Client: The target is a pyrimidine deaminase RibD-like protein from Actinomycetes, possibly just one domain of it.

Its sequence: MTDKQYLKDLYWMGESIRESEKCPFDANAFAVGSVVVYDDGSDLGLELARGYSRETGRIHAEESALSKIDADDPRLLKSTIYTTLEPCSIRASGNKSLGFEGCAYLVLARKIPRVVQAWSEPGTFVDCEGKELLRAANVEVVELHELADAAKENNLHLDLSA

My starting 69-residue minibinder: QEEEEIAKELEKALEELLSEPGPDFTDEDIVKVIKEVLDKHHISFTREFWRDLQDVLFKFFKKKEEKRK

What is the site like?

Consultant: It is mostly helical. The target offers nonpolar side chains such as Leu7, Leu10, Tyr11 and Leu44, among charged ones such as Asp3, Arg18, Glu21 and Asp43. All structures and outcomes here are computational predictions, plausible guesses rather than measured results.

Client: Each design modifies the incumbent, the best binder so far. What about Leu57Ile? Leu57, in binder helix 3, rests on target Leu7.

Consultant: It scores above the start and becomes the incumbent. Ile57 keeps Leu7 and adds target Leu10, so its branched shape probably suits this nonpolar patch.

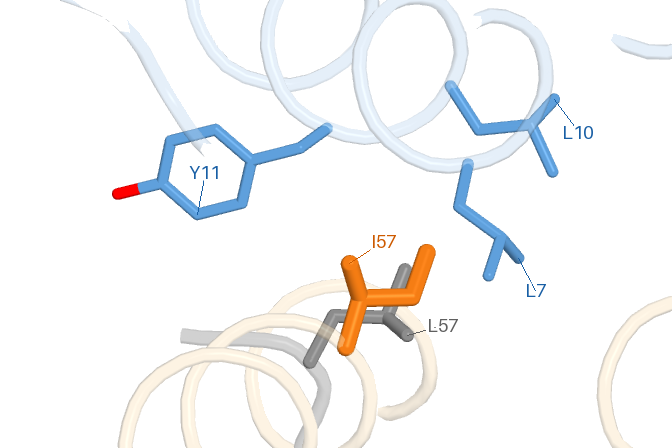
Leu57Ile beside Leu7, Leu10 and Tyr11, with the old side chain gray, the new one orange and target residues blue. Dashes in these pictures mark polar contacts in a single prediction; the text counts only contacts that most of the models share.

Client: And Gln54Ser, in the same helix? Gln54 lies against target Tyr11 and Gly14, hydrogen bonding to Glu15, Arg18 and the Tyr11 backbone.

Consultant: This is predicted to destabilize the complex. Ser54 only packs against Tyr11, and the lost hydrogen bonds may be the cost in this setting.

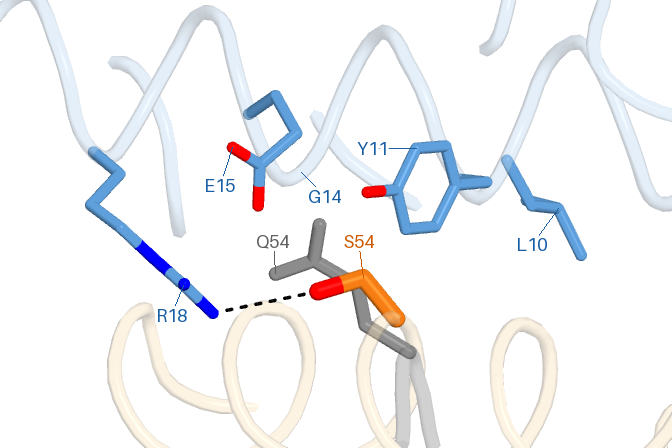
Gln54Ser with target Tyr11, Gly14, Glu15 and Arg18.

Client: How about Phe45Tyr, Arg47Met and Phe61Tyr? Loop residue Phe45 grazes target Ala150. In helix 3, Arg47 forms salt bridges with target Glu21 and Glu153, while Phe61 touches Lys4, Leu7, Asp43 and Leu44.

Consultant: The design scores below the incumbent. Tyr45 remains peripheral, Tyr61 loses Lys4, and uncharged Met47 gives up the salt bridges, a plausible but unisolated cause.

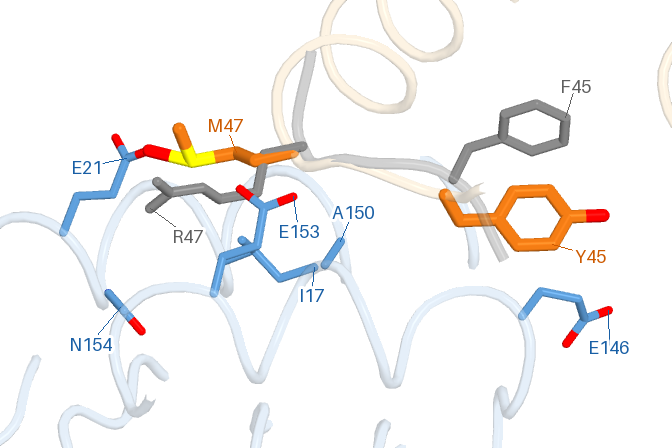
Arg47Met and Phe45Tyr near target Ile17, Glu21, Ala150 and Glu153.

Client: What does Phe61Tyr do alone, at that contact with target Lys4, Leu7, Asp43 and Leu44?

Consultant: It scores about level, so the incumbent stays. The ring keeps those partners except Lys4. That points to position 45 or 47, or the combination, for the previous drop.

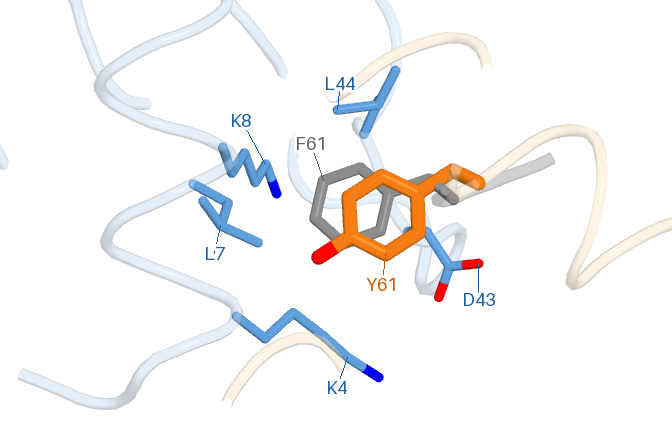
Phe61Tyr among target Lys4, Leu7, Asp43 and Leu44.

Client: Ile30, in binder helix 2, touches target Leu7. What about Ile30Leu?

Consultant: Predicted stability hardly moves, and Ile30 stays. Leucine makes the same contact, suggesting that either shape serves.

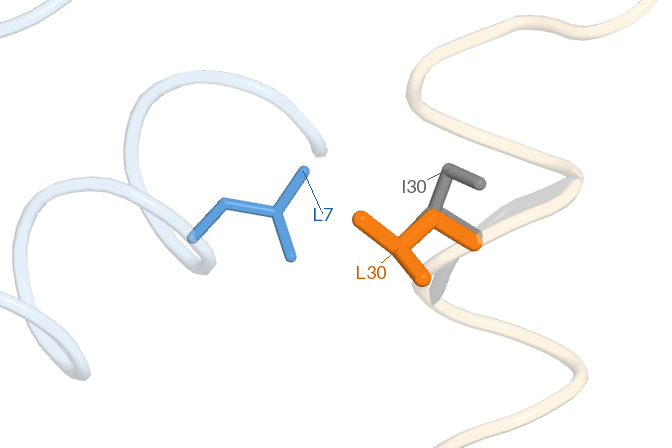
Ile30Leu next to target Leu7.

Client: Suppose I combine Val31Arg, Phe60Glu and Phe61Tyr. Val31 sits against target Asp3, Tyr6 and Leu7, and both phenylalanines also touch Leu7.

Consultant: That scores far below the incumbent, with no reliable placement on the target. Since Tyr61 alone is tolerated, the likelier trouble is putting charges beside nonpolar Leu7.

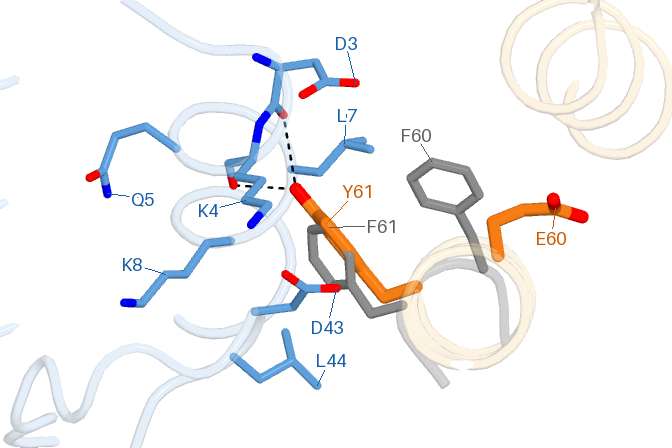
Phe61Tyr and Phe60Glu near target Lys4, Leu7, Asp43 and Leu44.

Client: And Val31Ala, Gln54Ser and Phe61Val? Val31 and Phe61 both touch target Leu7, and Gln54 has its hydrogen bonds to Tyr11, Glu15 and Arg18.

Consultant: Together they are predicted to stabilize the complex greatly, and all three carry forward. Ala31 touches only target Asp3, and Val61 keeps Asp43 and Leu44. Ser54 now hydrogen bonds to the Tyr11 backbone and lies against Gly14. Serine alone scores below glutamine, so context matters: perhaps trimming several side chains lets the helices settle closer.

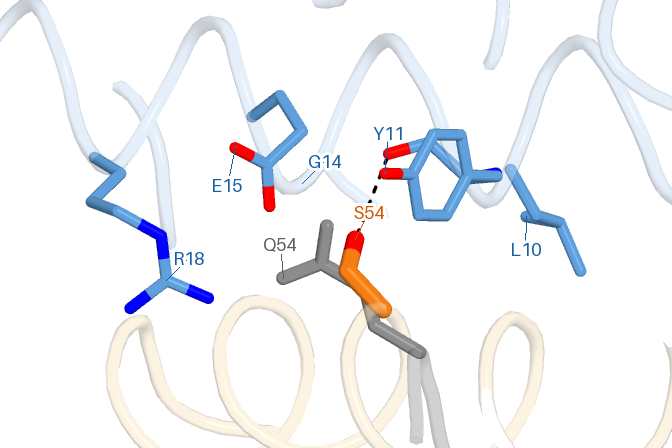
Gln54Ser facing target Leu10, Tyr11, Gly14 and Glu15.

Client: What of Asp27Glu, Phe58Tyr and Lys64Tyr? Asp27, in helix 2, touches target Leu7 and Asp43. In helix 3, Phe58 rests on target Tyr11 and Lys64 pairs with Asp43.

Consultant: The score falls far below the incumbent's. Glu27 gains a salt bridge to target Lys4, Tyr58 keeps Tyr11, and Tyr64 merely packs against Asp43. Binder Ser54 loses its bond to the Tyr11 backbone, which may signal a disturbed fit.

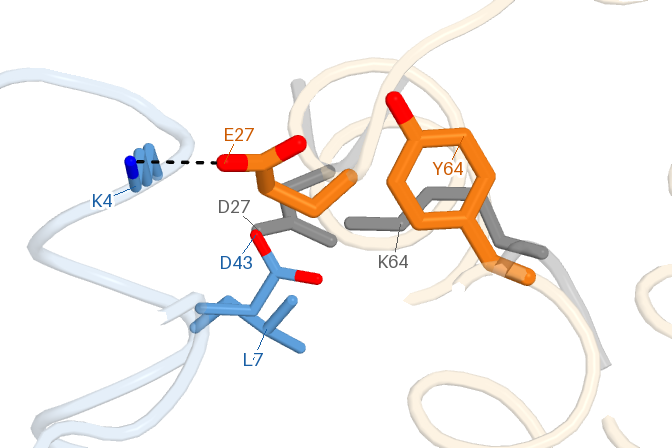
Asp27Glu and Lys64Tyr with target Lys4, Leu7 and Asp43.

Client: What happens with Ser54His? The serine sits against target Gly14 and bonds to the Tyr11 backbone.

Consultant: It is predicted to destabilize the complex severely, and no dependable binding arrangement emerges. Glycine lets a partner helix come very close, and a rigid ring probably cannot fit that gap.

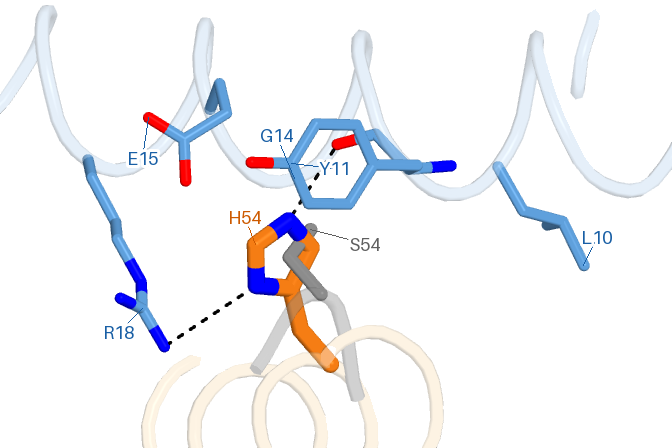
Ser54His opposite target Tyr11, Gly14 and Glu15.

Client: Consider Glu28Gln, Leu38Tyr and Val61Tyr. In helix 2, Glu28 touches target Asp3 and Lys4, and Leu38 brushes Tyr6. Val61 meets target Asp43 and Leu44.

Consultant: This design scores far below the incumbent. Gln28 keeps only Asp3, Tyr38 reaches target Glu146, and Tyr61 adds Leu7, while binder Asp27 loses its contacts. The rings may push the binder out of position, though neither is isolated here.

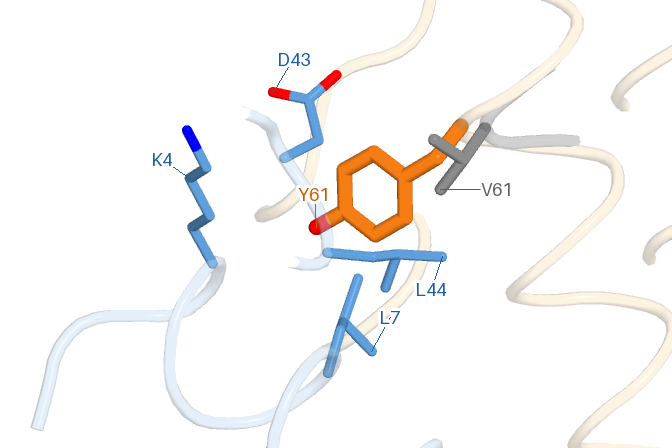
Val61Tyr beside target Leu7, Asp43 and Leu44.

Client: And Glu28Arg, Ile34Leu and Phe45Asp? Glu28 meets target Asp3 and Lys4, Ile34 in helix 2 skims Leu7 and Leu10, and Phe45 skims Ala150.

Consultant: A large destabilization is predicted, with the binder's position left uncertain. The old contacts explain little. Asp45 might be repelled by target Glu146 and Asp149, or losing the ring might weaken the binder's own core.

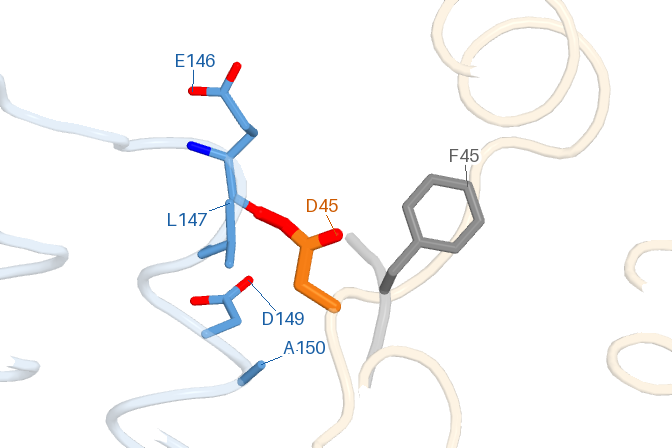
Phe45Asp near target Glu146, Leu147, Asp149 and Ala150.

Client: What about Arg51Ile, Phe58Leu and Lys64Ala, all in helix 3? Arg51 pairs with target Glu21 but lies against like-charged Arg18. Phe58 touches target Tyr11, and Lys64 pairs with Asp43.

Consultant: The trio scores above the incumbent and takes its place. Ile51 packs against target Ile17, Arg18 and Glu21, keeping a backbone hydrogen bond with Arg18. Leu58 only brushes Tyr11 and Leu44, and Ala64 has no lasting contact. Relieving the repulsion may outweigh the lost salt bridges, but the credit belongs to the set.

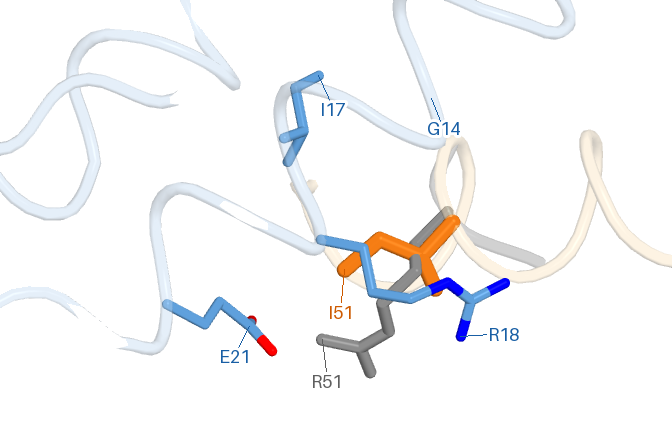
Arg51Ile against target Ile17, Arg18 and Glu21.

Client: Take Arg47Met, Ile51Ala and Ser54Leu. Arg47 pairs with target Glu21 and Glu153, Ile51 covers Ile17 and Arg18, and Ser54 faces Tyr11 and Gly14.

Consultant: They score far below the incumbent, and the model finds no convincing complex. Lost charge pairing, reduced packing and crowding near Gly14 could each contribute.

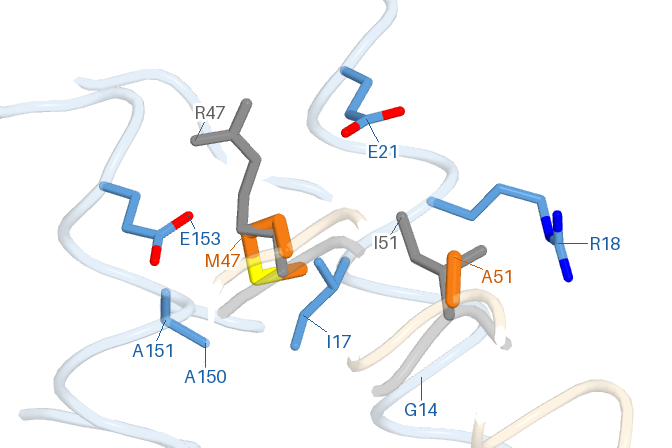
Arg47Met and Ile51Ala, laid onto the incumbent's pose, near target Ile17, Arg18, Glu21 and Glu153.

Client: Asp27 touches target Leu7 and like-charged Asp43. How does Asp27Ala fare?

Consultant: About evenly, so Asp27 remains. Ala27 touches only Asp43. Either the repulsion is minor, or losing Leu7 offsets its removal.

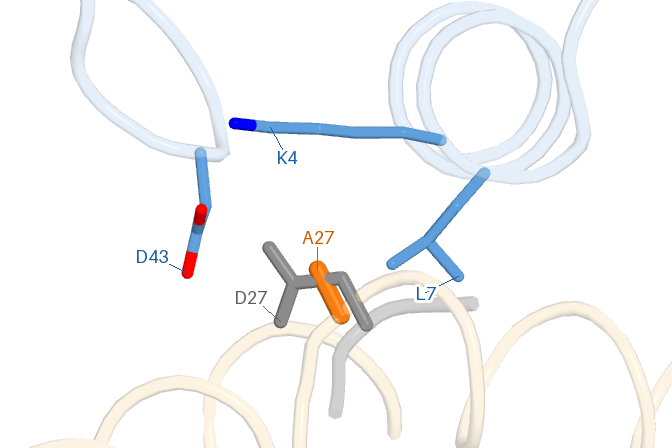
Asp27Ala with target Lys4, Leu7 and Asp43.

Client: And Thr46Ser, in the binder loop? Thr46 rests on target Glu153.

Consultant: No appreciable change is predicted, and the incumbent stands. Ser46 just grazes target Ala150 and Glu153, so the methyl group seems to add little.

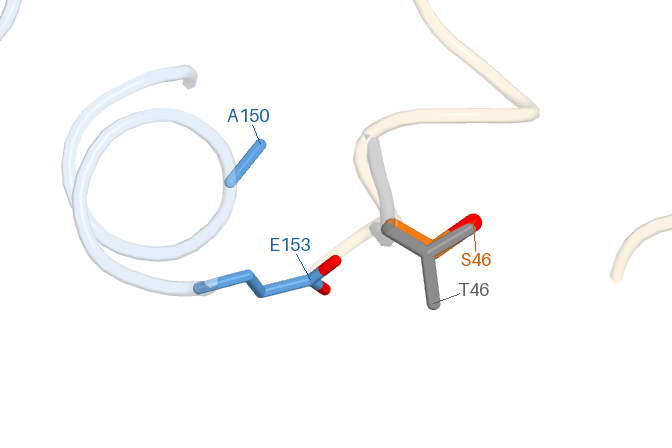
Thr46Ser near target Ala150 and Glu153.

Client: How about Glu28Asn, Trp50Phe and Ile51Leu? Glu28 touches target Asp3. Trp50, in helix 3, spans target Ile17, Glu146 and Leu147, and Ile51 covers Ile17, Arg18 and Glu21.

Consultant: The combination is predicted to destabilize the complex sharply, leaving no trustworthy pose. Phenylalanine may be too small to bridge the target helices as tryptophan does, though the other replacements could matter too.

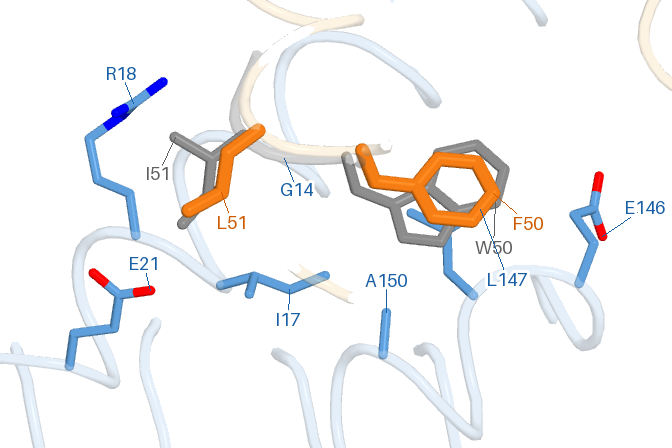
Ile51Leu and Trp50Phe among target Ile17, Arg18, Glu21 and Leu147.

Client: What of Asp27Thr, Glu28Lys and Leu38Ile? Asp27 meets target Leu7 and Asp43, Glu28 meets Asp3, and Leu38 brushes Tyr6.

Consultant: They score on a par with the incumbent and are not kept. Thr27 and Lys28 retain those partners, while Ile38 has no persistent contact. Even a charge reversal passes, suggesting a forgiving edge.

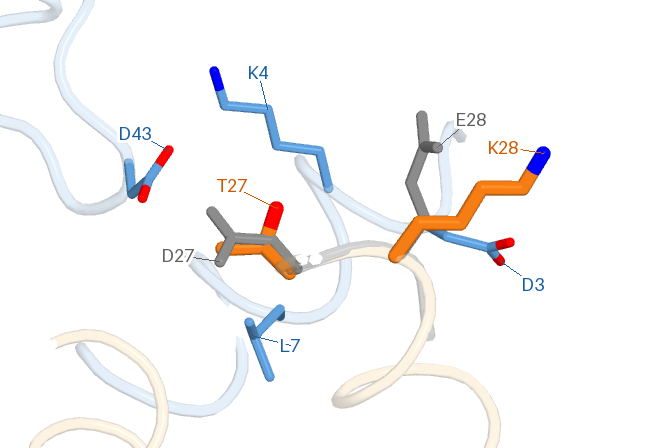
Asp27Thr and Glu28Lys by target Asp3, Lys4, Leu7 and Asp43.

Client: And Asp27Glu, Ile34Pro and Ile51Met? Asp27 touches target Leu7 and Asp43, Ile34 skims Leu7 and Leu10, and Ile51 covers Ile17, Arg18 and Glu21.

Consultant: This lands far below the incumbent's score. Glu27 pairs with target Lys4, Pro34 touches Leu7, and Met51 keeps isoleucine's partners. Proline may distort helix 2, since binder Ile30 loses Leu7 and binder Lys35 loses its salt bridge to Asp3. However, Glu27 also features in an earlier large drop.

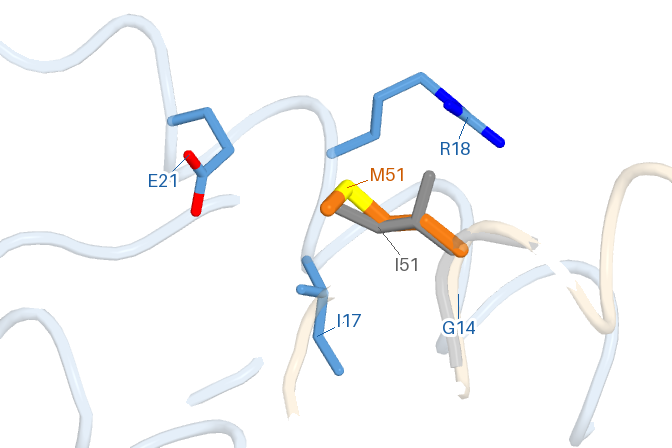
Ile51Met against target Ile17, Arg18 and Glu21.

Client: Lys32, in binder helix 2, touches target Asp3. What about Lys32Arg?

Consultant: The score is essentially unchanged, and Lys32 stays. Arg32 makes no sustained contact, so that touch appears dispensable.

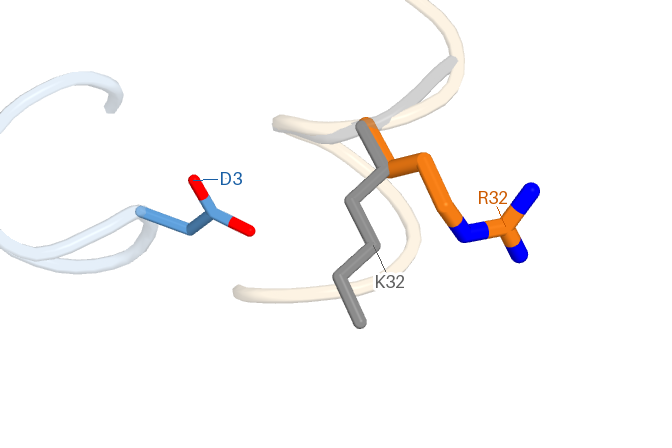
Lys32Arg near target Asp3.

Client: Which design is best overall?

Consultant: The one carrying Val31Ala, Arg51Ile, Gln54Ser, Leu57Ile, Phe58Leu, Phe61Val and Lys64Ala. It scores far above the start, with a confidently predicted interface.

Its sequence: QEEEEIAKELEKALEELLSEPGPDFTDEDIAKVIKEVLDKHHISFTREFWIDLSDVILKFVKKAEEKRK

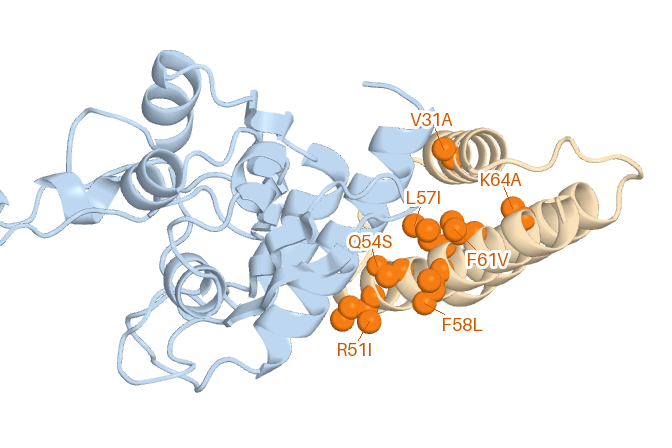
The final complex, with the target pale blue, the binder pale orange and side chains that differ from the start as orange spheres.

Client: So what does this target want from a binder?

Consultant: The predictions favor a close-fitting helix 3. Binder Ile57 supplies branched nonpolar packing on target Leu7, Leu10 and Tyr11, with isoleucine or leucine at 30 also covering Leu7. Small Ser54 faces target Gly14, but is favored only alongside compact Ala31 and Val61.

Further along, they favor nonpolar Ile51 against target Ile17 and Arg18, large Trp50 reaching Leu147, and positive Arg47 pairing with Glu21 and Glu153, though that evidence comes from combined replacements. Binder positions 27, 28, 32 and 46 tolerate some variation.

They argue most directly against histidine at 54. More tentatively, avoid leucine there, glutamate at 27, new charges at 31, 45 or 60, proline within helix 2, and a return to a ring at 61 once positions 31 and 54 are small.